Substitutions in a nanobody against an ArsR family regulator, and what each does at the interface

The target is an ArsR family transcriptional regulator from Desulfurococcaceae, possibly a single domain of it. The family is best known for small DNA-binding proteins that switch genes on and off. The binder is a nanobody of 117 residues. Every structure and every outcome below is computed; nobody has measured binding for any of these designs.

Target sequence: MVEDLLKSTEGLENVMADVLRVLYVCMGSLWLSELISEYRVFVEALGGVPASEDDVRRAIDKLSEMGLVSVREGIRATMSQEGEKTYLVSLKLSSQQLSLLRNDLKISKYRDLWRYYLKTT

Starting nanobody: QVQLVESGGGLVQAGGSLRLSCAASGIIIRRYFMAWYRQDPGKQRALVARIISARVIEYDDSVKGRFTISRDNAKNTVHLQMNSLKPEDTAVYYCNAFSLRRRTTYWGQGTQVTVSS

A model of the two together, with the target as the first chain:
Amino acid sequence: MVEDLLKSTEGLENVMADVLRVLYVCMGSLWLSELISEYRVFVEALGGVPASEDDVRRAIDKLSEMGLVSVREGIRATMSQEGEKTYLVSLKLSSQQLSLLRNDLKISKYRDLWRYYLKTT
Amino acid sequence: QVQLVESGGGLVQAGGSLRLSCAASGIIIRRYFMAWYRQDPGKQRALVARIISARVIEYDDSVKGRFTISRDNAKNTVHLQMNSLKPEDTAVYYCNAFSLRRRTTYWGQGTQVTVSS
């Protein structure tokens, strides 16, 4: 249940919730390496300590099992002509579930930090 | 090479005060979110105080009114003034620097604070 995940404050459920929040903030999809990087920044910006990369991967797998994200293999553009094989992680939430994220307090605070930062530069 | 070096920890009786200092080199602290975290044995580090800008400062509820974070940009140093100390304040305290724009994080080695009853 997305509502219950968004109420969590610790454990794998909190990591799962923060992954959903990061995907939402980043327009619904991220390549796996970028999702991990954006997750770390999100948690650190809010004053927390990010979970390990392995725990983030476990959280993504659980979200996929629950049908809340999709994970699709693809080729990400790089400096090389061949690109990089990796995974695209995308939100698969209903309108009702998305409305829960629209009102999320962590997302609101994260956006406020960026607004403040951009105004002072 | 970036270094954050904490000092000022030690043993103090309940009700006492300590002033922690974090001297930074290799970064300009004005461009970073500067923070103090604490770590209890077997637990993850938790935010105690954070200075985001001259006007935006955050405290954990348990330390509000007792602890004050400040920075000295000229000396590139961050301080945590810890007053009215309690045994529950006993922990290792870490200095932290985070940049949202640069996407970088640095930690000090930590300094022990022990508050005896």

In the starting model, the nanobody sits on a mostly helical face of the target. CDR3 does much of the work. Its F98 lies against the target's E44 and A45, L100 against W114, and R101 against Y117, with a hydrogen bond. R103 forms a salt bridge with E38, covers V41, and makes a hydrogen bond to R40 through its own backbone. T105 hydrogen-bonds to E44. From CDR2, R50 hydrogen-bonds to the backbone of E44 and A45, although its positive charge is close to that of K109. I52, S53 and V56 gather around Y116, and E58 pairs with K109. Framework residue Y37 reaches the backbone of G47.

1. The first design carries two neighboring CDR3 substitutions, S to N at position 99 and L to I at position 100. S99 has no lasting contact with the target, while L100 rests on W114. The pair outperforms the start in silico and becomes the best design so far. N99 now touches Y117, and I100 reaches A45, Y110, W114 and Y117. Around them, F33 gains Y117, I52 gains L113 and R101 gains W114, while R50 loses its bond to E44 and R101 its bond to Y117. The likely reason is a larger nonpolar contact area, though the two substitutions can't be separated.

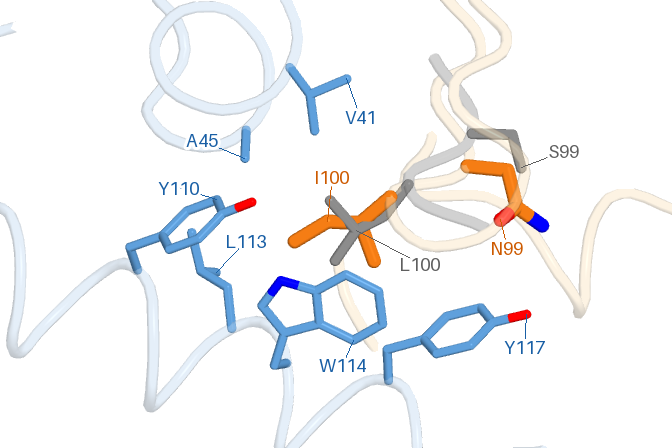
Close-up of S99N and L100I with target residues V41, A45, Y110, L113, W114 and Y117; the old side chains are gray, the new ones orange and the target blue. Dashes in these pictures mark polar contacts in a single prediction; the discussion ignores those that don't recur across predictions.

2. The next design replaces three arginines: R to F at position 50 in CDR2, and R to L at 101 and R to P at 103 in CDR3. R50 hydrogen-bonds to the backbone of A45 and sits near K109, R101 covers W114 and Y117, and R103 pairs with E38 and leans on V41. Predicted affinity drops sharply, so the best design so far stays as it was. The model finds no reliable placement for this variant, which leaves no new contacts to read. A probable factor is that none of the three replacements carries a charge, so E38 loses its salt bridge partner.

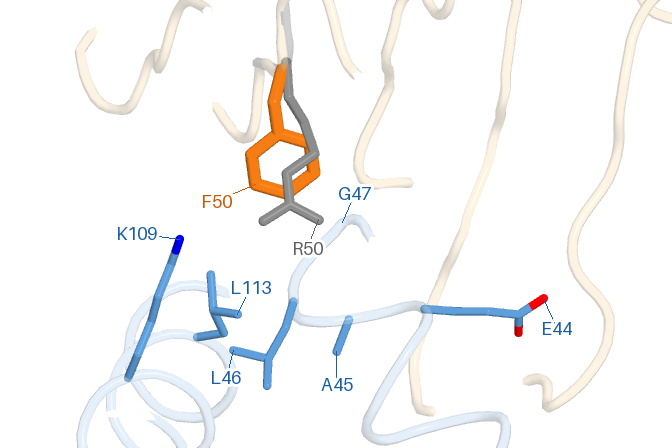
Close-up of R50F, laid onto the earlier design's pose, with target residues E44, A45, L46, G47, K109 and L113.

3. Here the substitutions are R to S at position 30 in CDR1 and R to E at position 102 in CDR3. R30 only grazes the target's T120, and R102 has no steady contact. The design underperforms the best design so far in silico and is not kept. S30 does pick up a hydrogen bond to S37, but E102 still touches nothing steadily, and the whole nanobody settles in a different pose. With the pose changed, the contacts at these two positions don't explain the result.

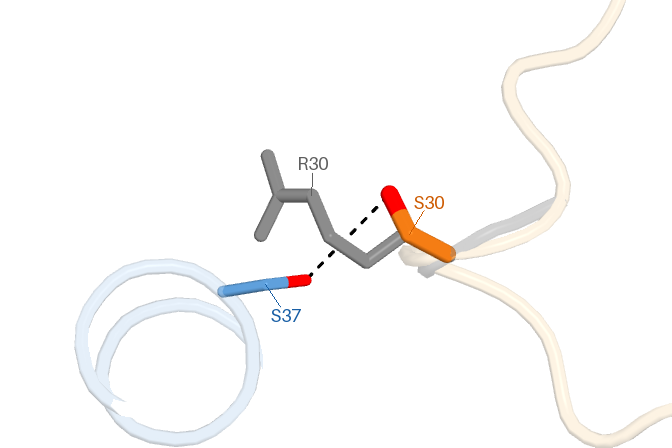
Close-up of R30S, with the old binder laid onto the new pose, and target residue S37.

4. This design has R to K at position 30 in CDR1 and N to D at position 99 in CDR3. R30 again offers just a light touch on T120, while N99 rests against Y117. Predicted affinity is lower than for the best design so far, which carries on unchanged. K30 makes no steady contact, and D99 keeps only a trace of the one to Y117, even though R50 regains its hydrogen bond to the backbone of E44. Aspartate's negative charge may suit the aromatic ring less well than a neutral amide, but the change at position 30 is mixed in.

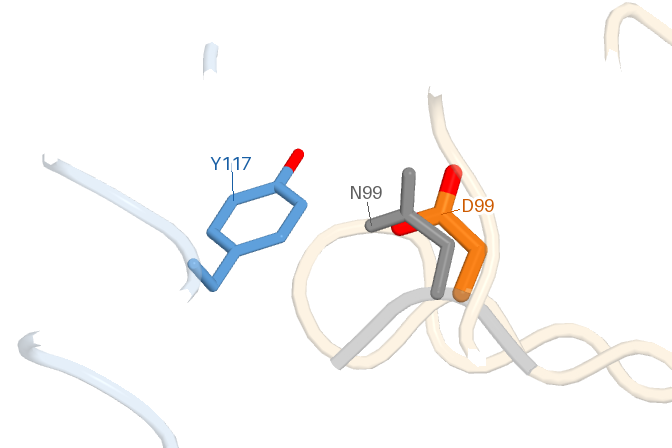
Close-up of N99D with target residue Y117.

5. Three loops change at once: R to S at position 31 in CDR1, S to Y at 53 in CDR2, and R to K at 101 in CDR3. R31 brushes Y117, S53 brushes T120, and R101 lies across W114 and Y117. In silico, this design underperforms the best design so far by a wide margin and is dropped. No dependable pose emerges, so the new side chains can't be assigned contacts. Tyrosine may be too bulky for the space serine held, but nothing here isolates it from the other two.

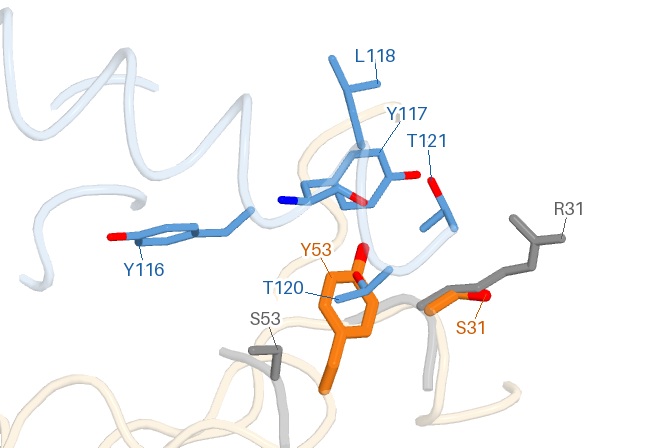
Close-up of R31S and S53Y, laid onto the earlier design's pose, with target residues Y116, Y117, L118, T120 and T121.

6. The substitutions are I to T at position 28 and F to W at position 33, both in CDR1, plus T to S at position 104 in CDR3. I28 and T104 have no steady contact, whereas F33 packs against L113 and Y117. Predicted affinity increases, and this becomes the best design so far. W33 now covers A45 and L113, R103 adds a hydrogen bond to S37, and N99 is left with only a faint touch on Y117. Tryptophan's larger aromatic surface is a reasonable explanation, since T28 and S104 still touch nothing, but the three changes were not tested apart.

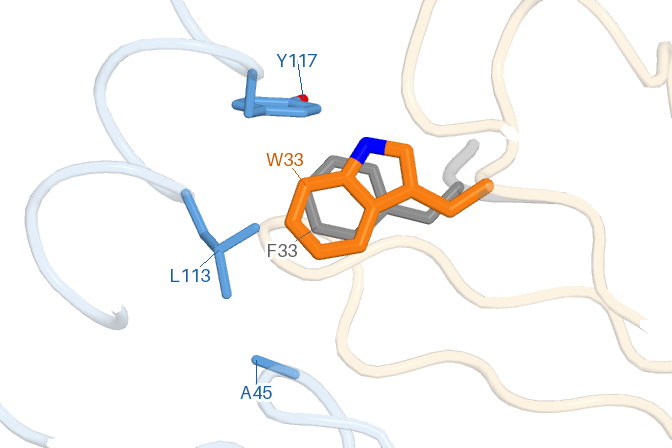
Close-up of F33W with target residues A45, L113 and Y117.

7. A single substitution follows, N to K at position 99 in CDR3. N99 makes only slight contact with Y117. Predicted affinity falls steeply, and the best design so far is retained. K99 has no steady contact with the target at all. A positive charge may be poorly placed in this spot, but losing so faint a touch doesn't by itself account for so large a drop.

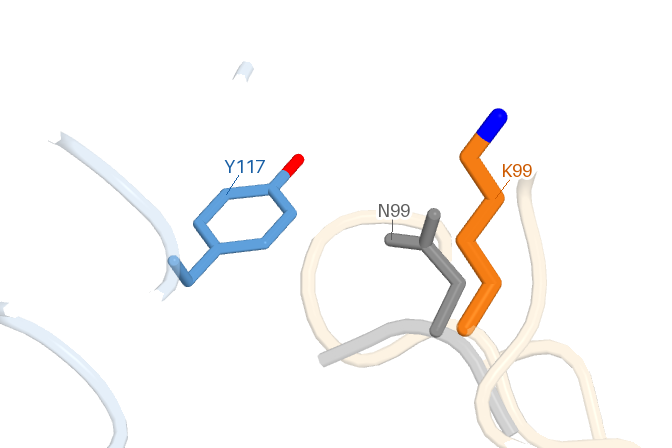
Close-up of N99K with target residue Y117.

8. Two CDR3 positions change: F to V at 98 and R to M at 101. F98 packs against E44 and A45, and R101 spreads over W114 and Y117. The design is predicted to bind far more weakly than the best design so far, and neither substitution is carried forward. The model gives no trustworthy pose to compare. Valine offers much less surface than phenylalanine, which may leave A45 poorly covered, though the loss of arginine's charge at 101 could matter as well.

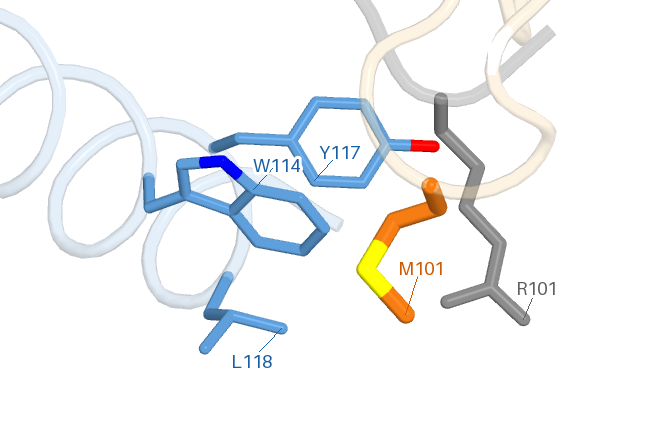
Close-up of R101M with target residues W114, Y117 and L118.

9. Three CDR3 substitutions come together: I to L at position 100, R to P at 101 and R to K at 103. I100 touches A45, Y110, W114 and Y117; R101 covers W114 and Y117; R103 bonds to S37, pairs with E38 and packs on V41. The outcome is a large decrease in predicted affinity, leaving the best design so far in place. Again no confident placement is found. Leucine and lysine are fairly conservative swaps, so proline, which lacks arginine's long side chain, is a plausible contributor, but the trio can't be pulled apart.

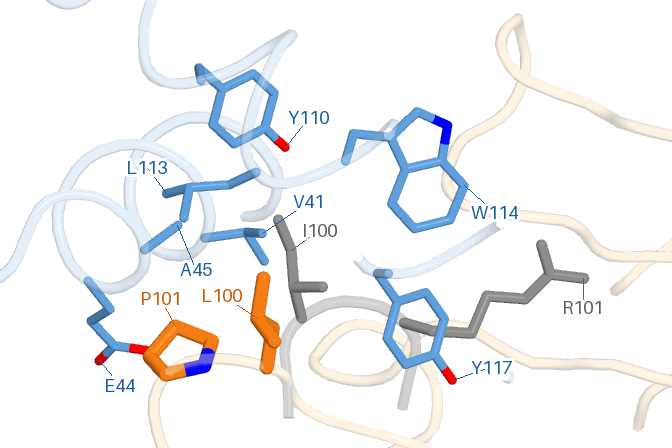
Close-up of I100L and R101P with target residues V41, E44, A45, Y110, L113, W114 and Y117.

10. This design takes N to G at position 99 and R to K at position 101, both in CDR3. N99 has its slight touch on Y117, and R101 its broader contact with W114 and Y117. It underperforms in silico, and the best design so far is unchanged. G99 touches nothing steadily, K101 keeps Y117 but gives up W114, and I100 slips off A45. R50 also moves away from K109, which should ease a repulsion yet doesn't rescue the design. The likely cause is lost contact area in CDR3, shared between the two changes.

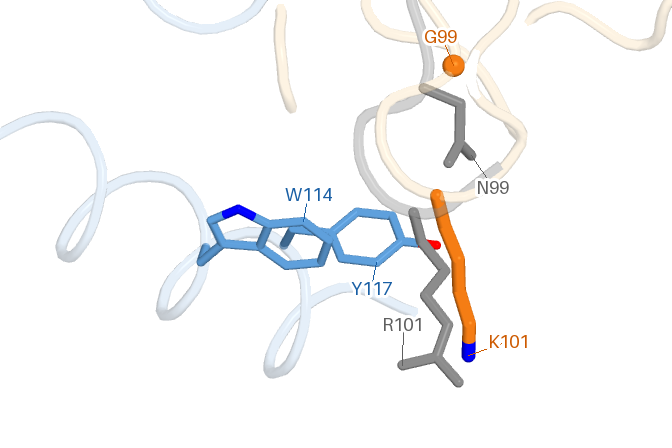
Close-up of N99G and R101K with target residues W114 and Y117.

11. Now V becomes N at position 56 in CDR2, and I becomes P at position 100 in CDR3. V56 packs on Y116, and I100 touches A45, Y110, W114 and Y117. Predicted affinity is lower, so neither change is kept. N56 still covers Y116, but P100 holds on to Y117 alone, and R101 loses W114. There are gains too: W33 reaches Y117, F98 reaches V41, and S53 hydrogen-bonds to Y116. They don't make up the difference, perhaps because proline buries less nonpolar surface than isoleucine.

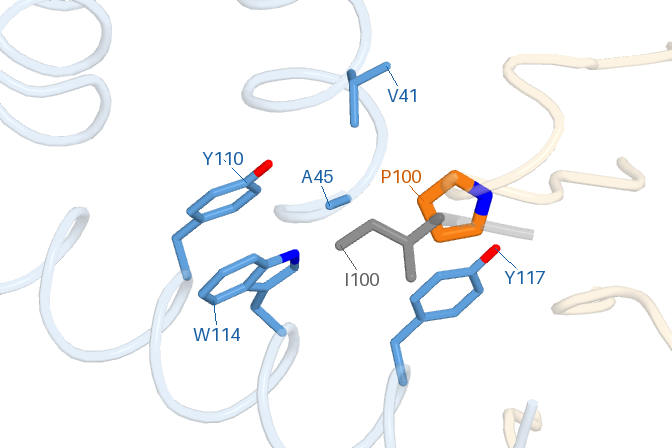
Close-up of I100P with target residues V41, A45, Y110, W114 and Y117.

12. V to A at position 56 in CDR2 is combined with N to D at 99 and R to K at 101 in CDR3. V56 packs on Y116, N99 lightly touches Y117, and R101 covers W114 and Y117. The best design so far still has the higher predicted affinity, and it remains the reference. All three new residues touch the same target residues as before, and S53 even gains a hydrogen bond to Y116. These contacts don't explain the decline.

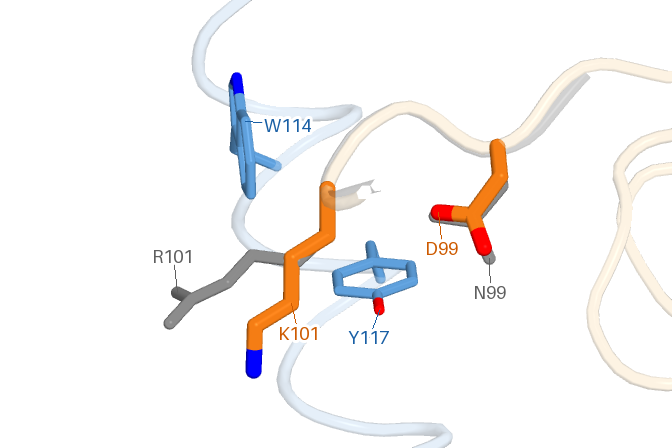
Close-up of N99D and R101K with target residues W114 and Y117.

13. Two CDR3 arginines change, R to E at position 101 and R to V at position 103. R101 lies on W114 and Y117, while R103 bonds to S37, forms the salt bridge with E38 and packs on V41. Predicted affinity decreases dramatically, and the best design so far stands. The model reaches no convincing pose. Valine could still cover V41 but can't pair with the negative charge of E38, a likely part of the loss; the charge reversal at 101 may be another.

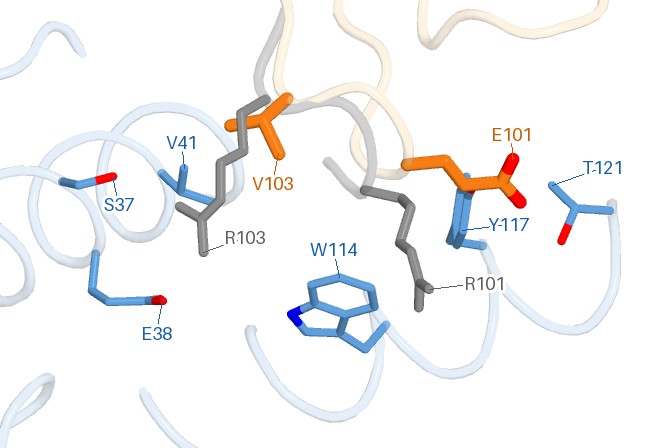
Close-up of R101E and R103V, laid onto the earlier design's pose, with target residues S37, E38, V41, W114, Y117 and T121.

14. The substitutions are R to K at position 50 and S to A at position 53 in CDR2, with I to S at position 100 in CDR3. R50 hydrogen-bonds to the backbone of A45 with K109 nearby, S53 grazes T120, and I100 contacts A45, Y110, W114 and Y117. This design falls far behind the best design so far in silico and is set aside. No reliable pose is available. Serine is small and polar where isoleucine supplies nonpolar surface, which probably hurts, but the CDR2 changes can't be cleared.

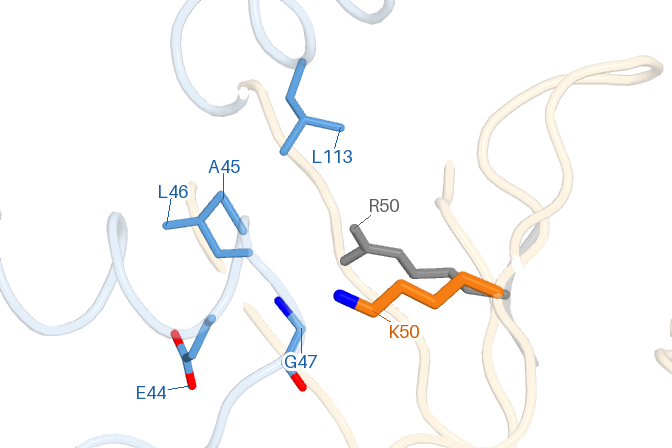
Close-up of R50K, laid onto the earlier design's pose, with target residues E44, A45, L46, G47 and L113.

15. One substitution is made, F to Q at position 98 in CDR3. F98 packs against E44 and A45. Predicted affinity collapses relative to the best design so far, which is kept. The model can no longer place the nanobody with confidence. Because nothing else changes, the loss belongs to this position: a polar amide is probably a poor stand-in for a large aromatic ring against A45.

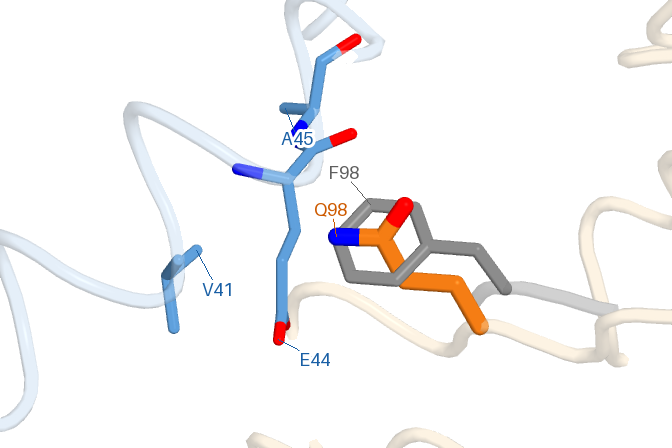
Close-up of F98Q with target residues V41, E44 and A45.

16. Another single substitution, V to K at position 56 in CDR2. V56 packs on Y116. The design outperforms its predecessor in silico and becomes the best design so far. K56 stays on Y116, and neighboring S53 now both packs on that tyrosine and hydrogen-bonds to it. Lysine's long carbon chain can cover an aromatic ring while its charge stays in water, a plausible reason for the gain. The S53 bond alone is not enough, since it also appeared in two designs that fell short.

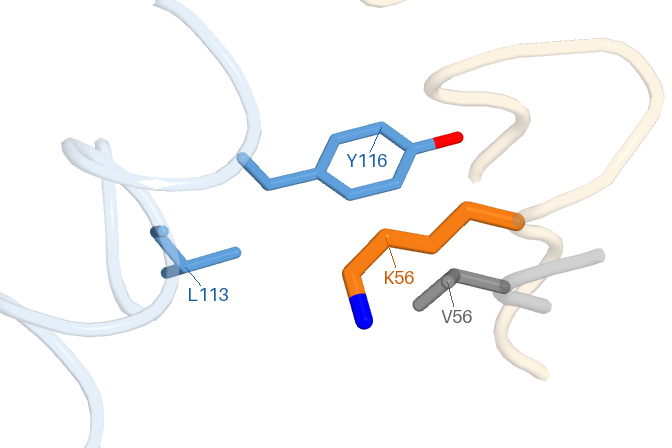
Close-up of V56K with target residues L113 and Y116.

17. Three side chains are cut back: S to G at position 53 in CDR2, and F to G at 98 and I to S at 100 in CDR3. S53 bonds to and packs on Y116, F98 covers E44 and A45, and I100 now touches A45, W114 and Y117. Predicted affinity is far lower, and the best design so far is untouched. No dependable pose remains. Removing this much nonpolar surface is the likely cause, with the shares of the three unknown.

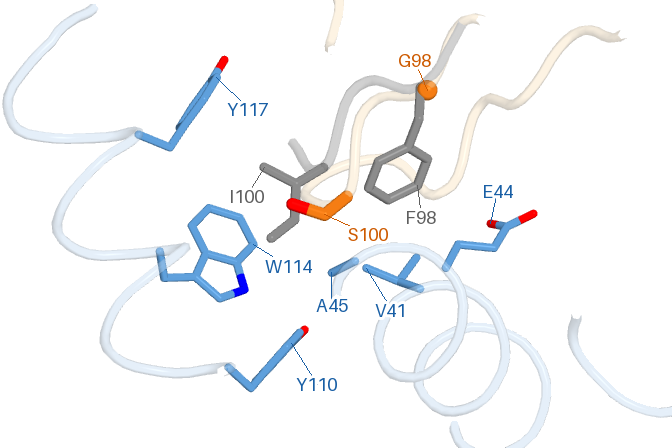
Close-up of F98G and I100S, laid onto the earlier design's pose, with target residues V41, E44, A45, Y110, W114 and Y117.

18. R changes to M at position 50 in CDR2, and F to L at position 98 in CDR3. R50 hydrogen-bonds to the backbone of both E44 and A45, and F98 packs on the same two residues. The pair underperforms heavily in silico and is not adopted. The predicted placement is too uncertain to read. Methionine can't replace arginine's hydrogen bonds, a probable cost, while leucine's lack of an aromatic ring may add to it.

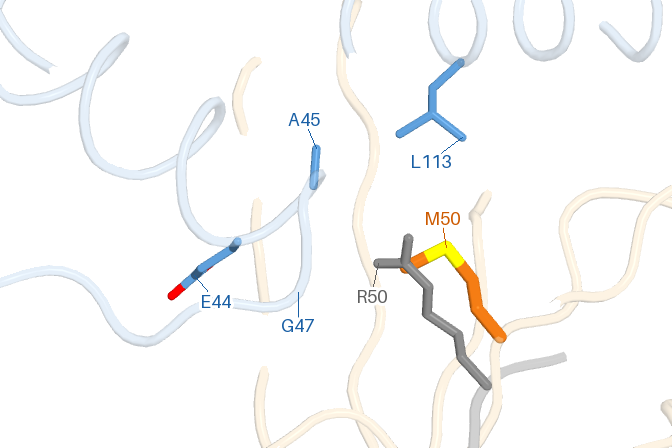
Close-up of R50M with target residues E44, A45, G47 and L113.

19. This design combines I to V at position 52 in CDR2 with N to D at 99 and R to W at 103 in CDR3. I52 packs on Y116, N99 touches Y117 slightly, and R103 bonds to S37, pairs with E38 and covers V41. Its predicted affinity is much lower than that of the best design so far, so none of the three is kept. Once more the model offers no confident pose. Tryptophan has no charge to offer E38, which probably contributes, although the other two changes came along with it.

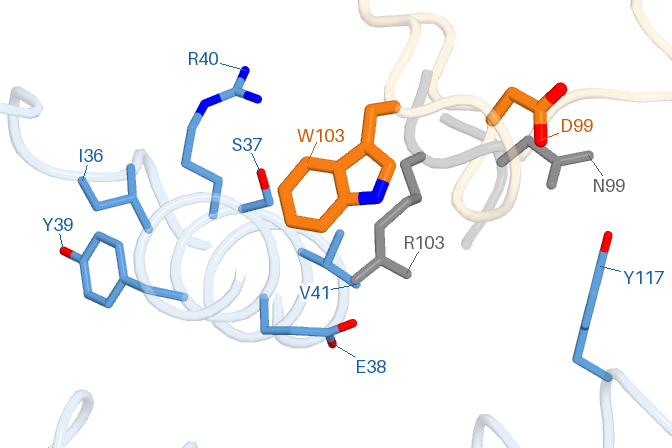
Close-up of N99D and R103W with target residues I36, S37, E38, Y39, R40, V41 and Y117.

The overall best is therefore the design from paragraph 16. It carries I28T, F33W, V56K, S99N, L100I and T104S, and its predicted affinity is far higher than that of the start, with a confidently modelled interface.

Final nanobody: QVQLVESGGGLVQAGGSLRLSCAASGITIRRYWMAWYRQDPGKQRALVARIISARKIEYDDSVKGRFTISRDNAKNTVHLQMNSLKPEDTAVYYCNAFNIRRRSTYWGQGTQVTVSS

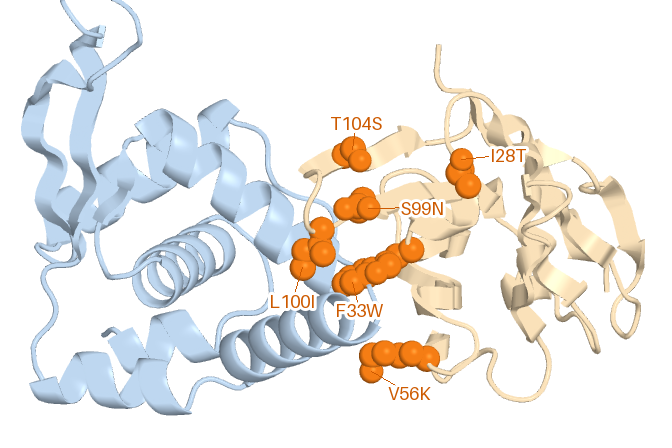
The whole final complex, with the target in pale blue, the binder in pale orange and the side chains that differ from the start as orange spheres.

What this target wants from a binder, as far as the predictions go, is nonpolar surface in the middle and well-placed positive charge around it. The clearest case is position 98, where the predictions favor phenylalanine against E44 and A45: glutamine alone is enough to ruin the model, and valine, leucine and glycine fail in combinations. Position 100 favors isoleucine, which covers A45, W114 and Y117; serine, proline and a return to leucine all appear in weaker designs, though never alone. At position 33, a large aromatic residue looks useful over A45 and L113, with tryptophan in the better design.

Position 103 favors arginine, which answers E38 while also reaching S37 and V41. Proline, lysine, valine and tryptophan each sit in designs that fall far behind, always with other changes. Arginine also looks best at 50, for its hydrogen bonds to the backbone of E44 and A45, and at 101, over W114 and Y117. No replacement at either position appears in an improved design, and even lysine, which keeps the charge, doesn't help, but none was tested alone.

Around Y116, the predictions favor lysine at 56, an effect seen in isolation, and a small serine at 53, where the evidence is mixed with other changes. Position 99 favors neutral asparagine: lysine there is harmful by itself, and aspartate and glycine occur only in weaker designs. The main things to avoid are polar or shrunken side chains at 98 and 100, loss of the positive charge facing E38, and added charge at 99.